The target is a ferrous iron transporter FeoA-like domain-containing protein, with this sequence: MKMSDLAVNQQARVLAFAGGDTSYCQQLMAMGMLPNTVFTVLRVAPLGDPIEIDIRGMTLCLRKREANCFIIEAC

The binder is a nanobody, and we start from this sequence: QLQLVESGGGLVQAGGSLRLSCTASGSGLFMGWFRQGPGKEREFVASIRVSDGITYYVDSVKGRFTISRDNAKNTLYLQMNSLKSEDTAVYYCAAIPSRSKSDPLHWGKGTRVTVSS

This is the structural model for those sequences.
């Protein structure tokens, strides 16, 4: 499923890296956005982009293109 | 500008070990290692959160590689054990200065590791 399918306060887990634009996605991986990592959706902007998440106590802001680097599942 | 200098690369037999070092002119929120094998895209290897030392690894290196950091020397290490031919790559030190994507990863120039069978 896509990250934009999640509701505010919903938890999800990273399943895999899907590829795509590698610049910020490499930064996200190095900050712990790796398979089996759980995150929580904090905010979704009116158009579904950007999305704010909490991961390992950090707040990260993702555009749709960056969010599409990862395959996720709802918890 | 943060400066990162890698060292410790070389030729090693499969099953052997190498220790990579990266000296940094400063620190970031995270530091880590990426690698680029022949004909491949640069891939994540390991990282460490500077504030508390929590580490992250790609699954293919777990149990074989250990990332560590000497805070006093601003030096990042990658201990690579049980090396395999698929570990052959140029290894890049990286630093993440902030959580903002407007502050992209800082990269070193790389150090080459060749694992022979």
């Amino acid at each position: 499923m896509k990250m934009s399918d999640l509701a505010v306060n919903q938890q999800a887990r990273v399943l895999a890296f899907a590829g795509g634009d590698t610049s910020y996605c490499q930064q996200l991986m190095a900050m712990g956005m790796l398979p089996n990592t759980v995150f929580t959706v904090l905010r979704v902007a009116p158009l579904g982009d950007p999305i704010e998440i909490d991961i390992r106590g950090m707040t990260l802001c993702l555009r749709k293109r960056e969010a599409n680097c990862f395959i996720i599942e709802a918890c | 500008q943060l400066q990162l200098v890698e060292s410790g690369g070389g030729l090693v037999q499969a099953g052997g070990s190498l220790r990579l070092s990266c000296t940094a002119s400063g620190s970031g929120l995270f530091m880590g290692w990426f690698r680029q094998g022949p004909g491949k895209e640069r891939e994540f290897v390991a990282s460490i959160r500077v504030s508390d030392g929590i580490t992250y690894y790609v699954d293919s290196v777990k149990g074989r590689f250990t990332i560590s950091r000497d805070n006093a020397k601003n030096t990042l290490y990658l201990q690579m054990n049980s090396l395999k031919s698929e570990d052959t790559a140029v290894y890049y030190c990286a630093a993440i200065p902030s959580r903002s994507k407007s502050d992209p990863l800082h990269w070193g120039k790389g150090t080459r590791v060749t694992v022979s069978s």

At the site, the nanobody's Phe34, Phe44, Ser47, Ile96 and Leu105 gather around a target helix carrying Gln26, Gln27, Ala30 and Met31. Its Phe30 reaches target Met58 on a nearby strand, and its Tyr56 lies against target Gly32 and Arg56 in the loops. We number sequentially along each chain, without an antibody numbering scheme. Every structure here is modeled, and every binding outcome is computed rather than measured. Each design is compared with the best so far, which we call the baseline.

We begin with I96F/K101Y. The binder's Ile96 rests against target Gln27 and Met31, while its Lys101 touches target Tyr24, forms a salt bridge with Glu66 and sits near the like charge of Arg63. Applied to this binder, the pair yields a looser predicted binder. The model cannot place it reliably, so we have no contacts to explain why.

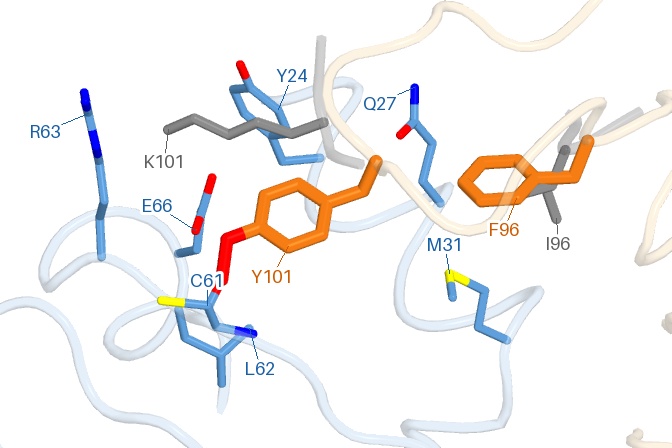
Close-up of I96F/K101Y, with old side chains in gray, new ones in orange, and target residues including Tyr24, Met31 and Glu66 in blue. Dashes in these pictures mark polar contacts in a single prediction; some don't hold up in repeat predictions, and the text doesn't count them.

Next is L105P, in the nanobody's third binding loop, where leucine leans on target Gln26 and Gln27. The predicted consequence is strengthened binding, and this design becomes the baseline. Proline keeps only the Gln27 contact, while target Gln26 loses the binder's Trp107 and gains a hydrogen bond with the backbone of its Phe44. Proline restricts its own backbone, which may help seat the loop.

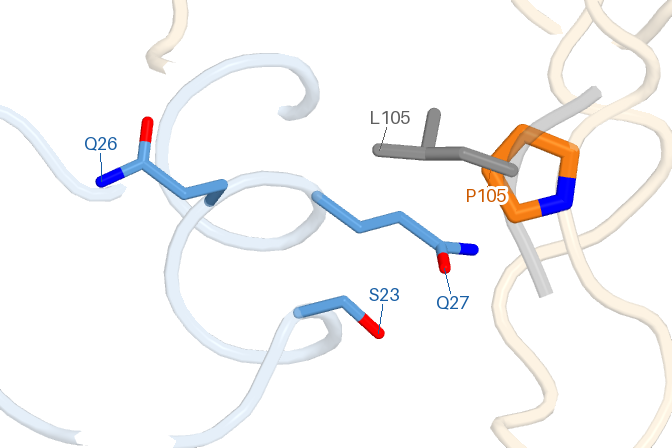
L105P beside target Ser23, Gln26 and Gln27.

P105N replaces that proline, which touches target Gln27, with a small amide. Given this substitution, predicted binding drops. Asn105 hydrogen-bonds to Gln27, but the binder's Phe34 leaves target Ala30, its Arg99 loses a backbone hydrogen bond to target Tyr24, and its Lys101 loses the salt bridge. The new bond apparently does not repay those losses.

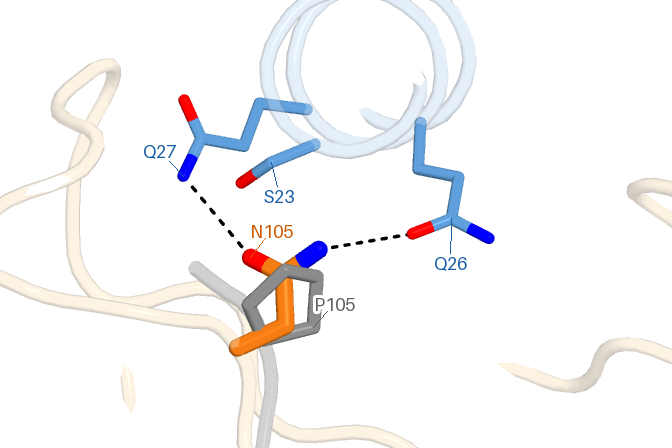
P105N near target Ser23, Gln26 and Gln27, with the old binder laid onto the new pose.

Now take S47T/P105L. The binder's Ser47 touches target Ala30 and hydrogen-bonds to its backbone, and Pro105 meets target Gln27. Together the substitutions are expected to yield a far looser binder. Threonine keeps serine's contacts and leucine regains target Gln26, but the binder's Phe44 loses its hydrogen bond and its Ile96 shifts along the helix. Leucine has already ranked below proline, so we cannot simply blame threonine.

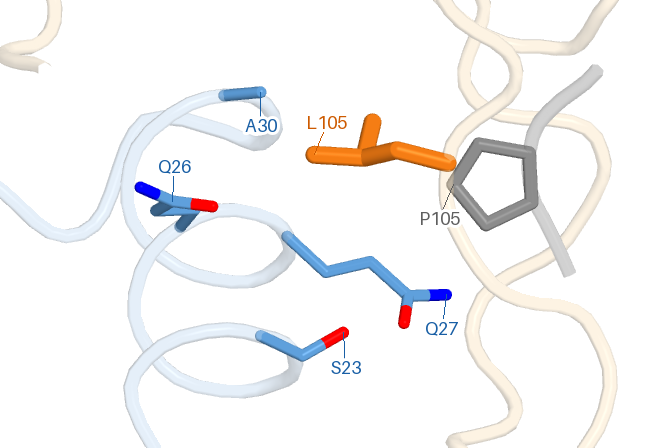
P105L with target Ser23, Gln26, Gln27 and Ala30.

I96V trims one carbon from the binder's Ile96, which in this baseline contacts target Gln27. The computed consequence is greatly weakened binding. No dependable pose emerges, so we can only suspect that valine is too short to fill the space against the helix.

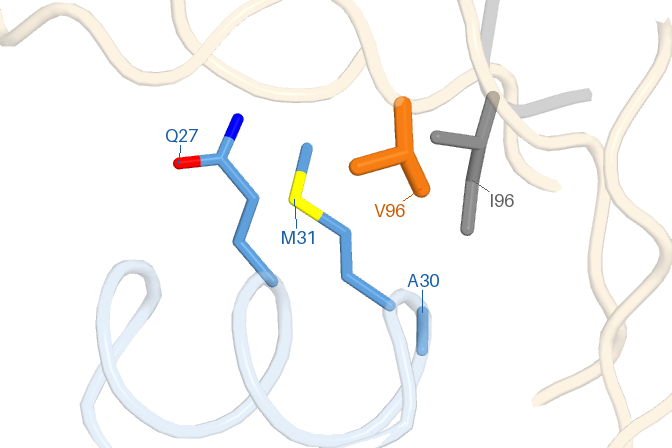
I96V facing target Gln27, Ala30 and Met31.

Further along the loop comes S100D/K101I. The binder's Ser100 only grazes target Tyr24 and Gln27, while Lys101 touches Tyr24 and pairs with target Glu66. With these substitutions, predicted binding rises, and both join Pro105 in the baseline. Ile101 nestles among target Tyr24, Gln27, Leu28 and Met31. The backbones of binder residues 99 and 101 hydrogen-bond to that of target Cys61, which Asp100 brushes. A plausible reading is that the loop now covers a greasy patch and pairs with a strand edge, though neither substitution is tested alone.

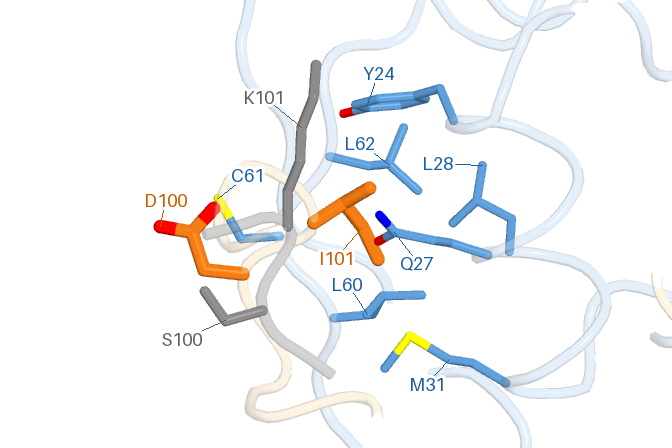
S100D/K101I among target Tyr24, Gln27, Leu28, Met31 and Cys61.

P105E puts a negative charge where the binder's proline meets target Gln27. In the model, this yields a much looser binder. Glutamate finds no lasting partner, and both backbone bonds to target Cys61 disappear, suggesting that the change unsettles the loop well beyond position 105.

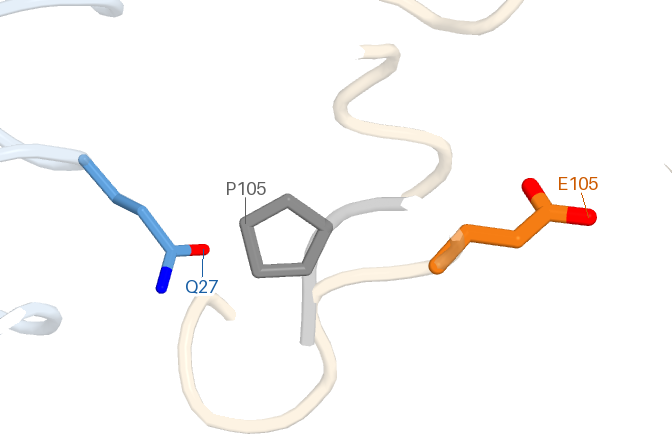
P105E next to target Gln27.

What about R99M? The binder's Arg99 lies against target Leu60 and bonds, backbone to backbone, with Cys61. The predicted consequence is roughly preserved binding, and the baseline keeps arginine. Methionine touches target Met58 and Leu60, while both backbone bonds to Cys61 are lost. Added nonpolar contact may offset the missing bonds.

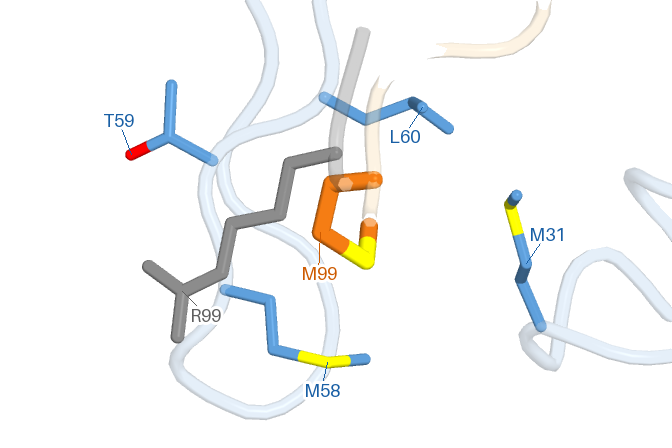
R99M beside target Met31, Met58, Thr59 and Leu60.

R49G/P105R changes the binder's Arg49, which hydrogen-bonds to the backbone of target Arg56, along with the proline against target Gln27. Given this pair, modeled binding drops steeply. Gly49 makes no stable contact. Arg105 keeps Gln27 and hydrogen-bonds to target Ser23, but the loop's backbone bonds to target Cys61 go. Losing an anchor at 49 and disturbing the loop could both contribute.

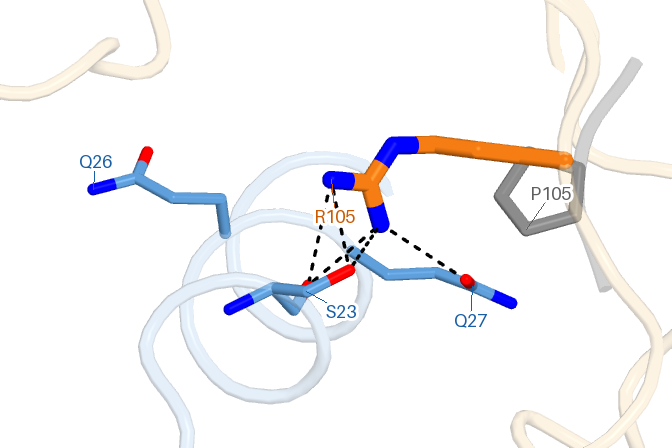
P105R with target Ser23, Gln26 and Gln27.

Now we try I96F alone, enlarging a binder side chain that currently touches target Met31. It yields a binder predicted to be looser than the baseline. The ring reaches target Gln27, Ala30 and Met31, while the binder's Glu41 loses its contact with target Asp21. Touching more residues need not mean fitting better, and the ring's bulk may nudge the nanobody out of position.

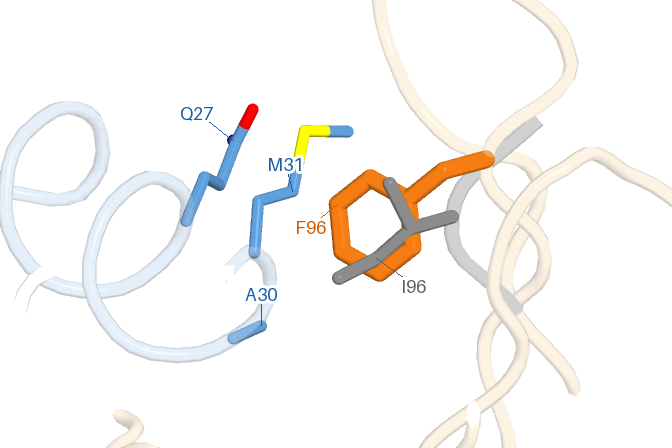
I96F facing target Gln27, Ala30 and Met31.

In R49L/Y56E, the binder gives up Arg49, bonded to the backbone of target Arg56, and Tyr56, which covers target Met31, Gly32, Leu34 and Arg56. The expected consequence is severely weakened binding. The pose is too uncertain to read, although changing both partners of target Arg56 might loosen that side of the interface.

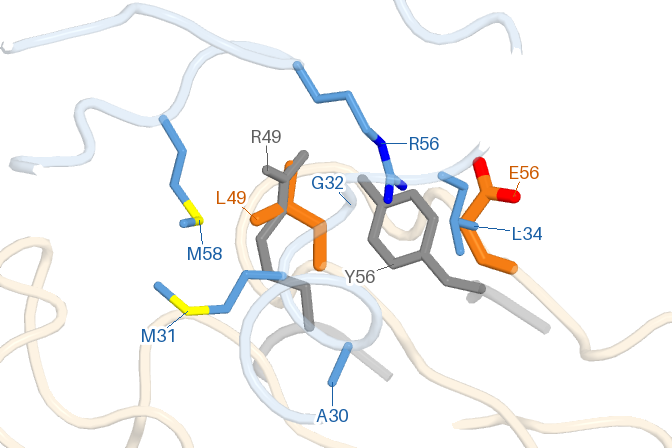
R49L/Y56E near target Met31, Gly32, Leu34, Arg56 and Met58.

I96A/D103A shortens two binder residues, Ile96 against target Met31 and Asp103, which just skims target Gln27. With both alanines, predicted binding falls sharply. Again there is no trustworthy pose. The result agrees with valine in suggesting that position 96 needs enough bulk, but D103A may share the cost.

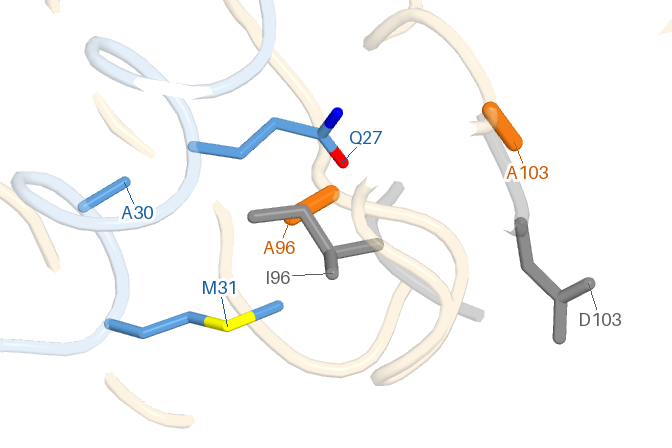
I96A/D103A with target Gln27, Ala30 and Met31.

Y56E by itself removes the binder's ring from target Met31, Gly32, Leu34 and Arg56. This substitution yields a looser binder in the prediction. Glutamate forms a salt bridge with target Arg56 and still touches Gly32 and Leu34, but target Met31 loses contact with both this position and the binder's Ile96. Pairing charges seems to be worth less here than covering the surface with an aromatic ring.

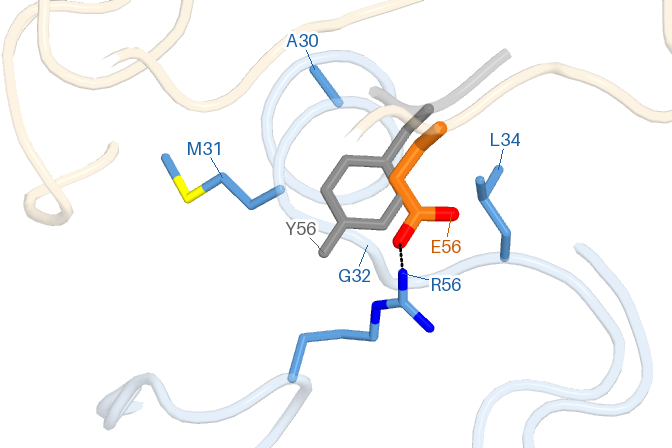
Y56E beside target Met31, Gly32, Leu34 and Arg56.

Consider F30I/P105N. The binder's Phe30 sits against target Met31 and Met58, and Pro105 against target Gln27. The predicted consequence is greatly strengthened binding, and both substitutions enter the baseline. Ile30 keeps both methionines, and Asn105 hydrogen-bonds to Gln27. The binder's Arg49 now reaches target Met58, and its Ser102 hydrogen-bonds to target Arg63. Perhaps the smaller residue at 30 lets the surfaces settle together. Remember that P105N alone lost ground on an earlier baseline, so its value may depend on its neighbors; we cannot divide the credit.

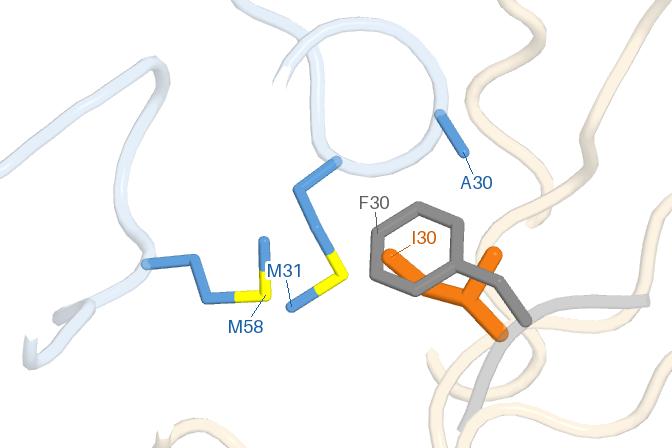
F30I against target Ala30, Met31 and Met58.

R49K/R99S replaces two binder arginines. Arg49 bonds to the backbone of target Arg56 and touches Met58, while Arg99 touches target Thr59 and pairs with the Cys61 backbone. Given these substitutions, computed binding drops a long way. Lysine keeps the hydrogen bond but not Met58. Serine bonds to the Thr59 backbone, and the loop's pairing with Cys61 is lost. The smaller side chains may cover the strand too poorly.

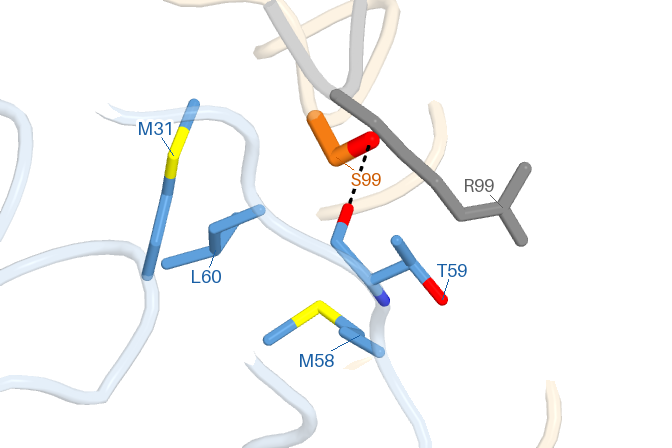
R99S near target Met31, Met58, Thr59 and Leu60.

R99Y/D103Q again changes the binder's Arg99, beside target Thr59 and Cys61, along with Asp103, which hardly reaches target Gln27. The pair is predicted to yield a far looser binder. Tyrosine lies on target Met58 and Leu60, and glutamine holds no consistent contact. The binder's Ile30 and Arg49 both lose Met58, so the ring may be crowding them away.

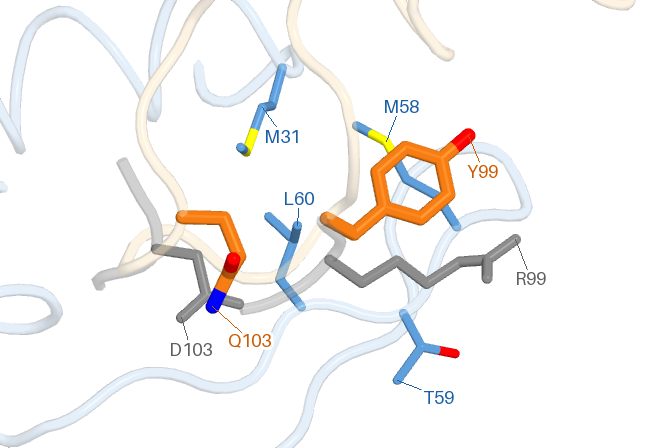
R99Y/D103Q with target Met31, Met58, Thr59 and Leu60.

D100G removes a binder side chain that rests on target Cys61. The modeled consequence is much weaker binding. We have no reliable pose to inspect, but glycine's flexibility could make it harder to hold the loop in shape along the strand.

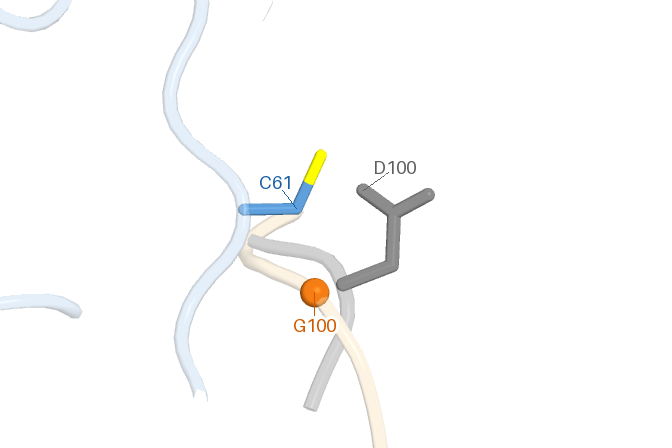
D100G next to target Cys61.

R99V/D100V puts valines in place of the binder's Arg99, at target Thr59 and Cys61, and Asp100, also at Cys61. With this pair, predicted binding drops heavily. Val99 touches target Leu60 and keeps the backbone bond, but Val100 scarcely meets Cys61. The binder's Ser102 and Asn105 lose their hydrogen bonds, and its Ile30 leaves target Met58. Adjacent branched residues may reshape the loop.

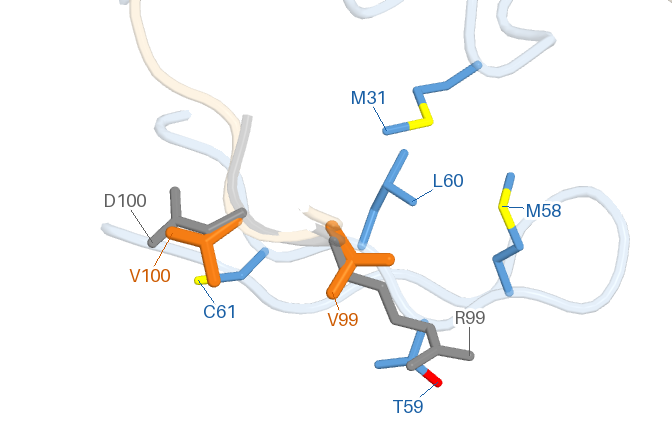
R99V/D100V along target Met58, Thr59, Leu60 and Cys61.

The best design overall is therefore the one reached with F30I/P105N. Relative to the start it carries F30I/S100D/K101I/L105N, and it is predicted to bind far better, with a confidently modeled interface. Here is its sequence: QLQLVESGGGLVQAGGSLRLSCTASGSGLIMGWFRQGPGKEREFVASIRVSDGITYYVDSVKGRFTISRDNAKNTLYLQMNSLKSEDTAVYYCAAIPSRDISDPNHWGKGTRVTVSS

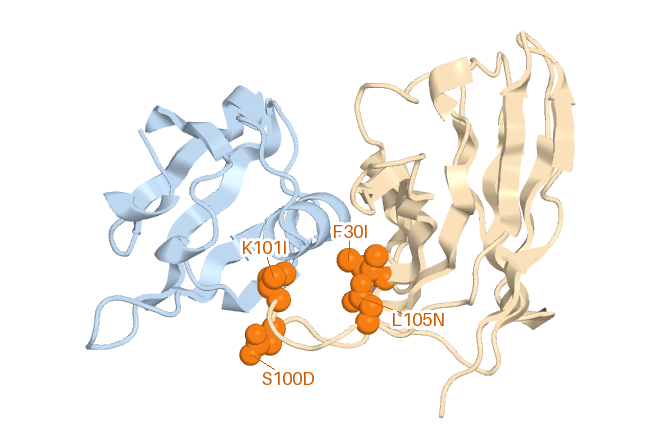
The whole final complex, with the target in pale blue, the binder in pale orange and the side chains that differ from the start as orange spheres.

So what does this target want? The predictions favor well-fitted nonpolar cover for its helix, especially Met31, supplied by the binder's Ile30, Tyr56, Ile96 and Ile101. The binder's Phe34, Phe44 and Ser47 hold the same helix around Ala30. Size appears to matter at binder position 96, where isoleucine beats both valine and phenylalanine.

Around that core, the predictions favor polar anchors. The loop carrying Asp100 and Ile101 pairs with the backbone of target Cys61, while the binder's Arg49 bonds to the backbone of target Arg56 and its Ser102 to target Arg63. Binder position 99 suits a long, flexible side chain, arginine or methionine. Position 105 does well against target Gln27 with proline, or with asparagine in the company of Ile30 and the revised loop.

The predictions argue against glutamate at binder position 56 or 105, glycine at 100, and the tested pairs that remove Arg49 or put serine, tyrosine or valine at 99. A new hydrogen bond or salt bridge has to be weighed against what the rest of the interface gives up.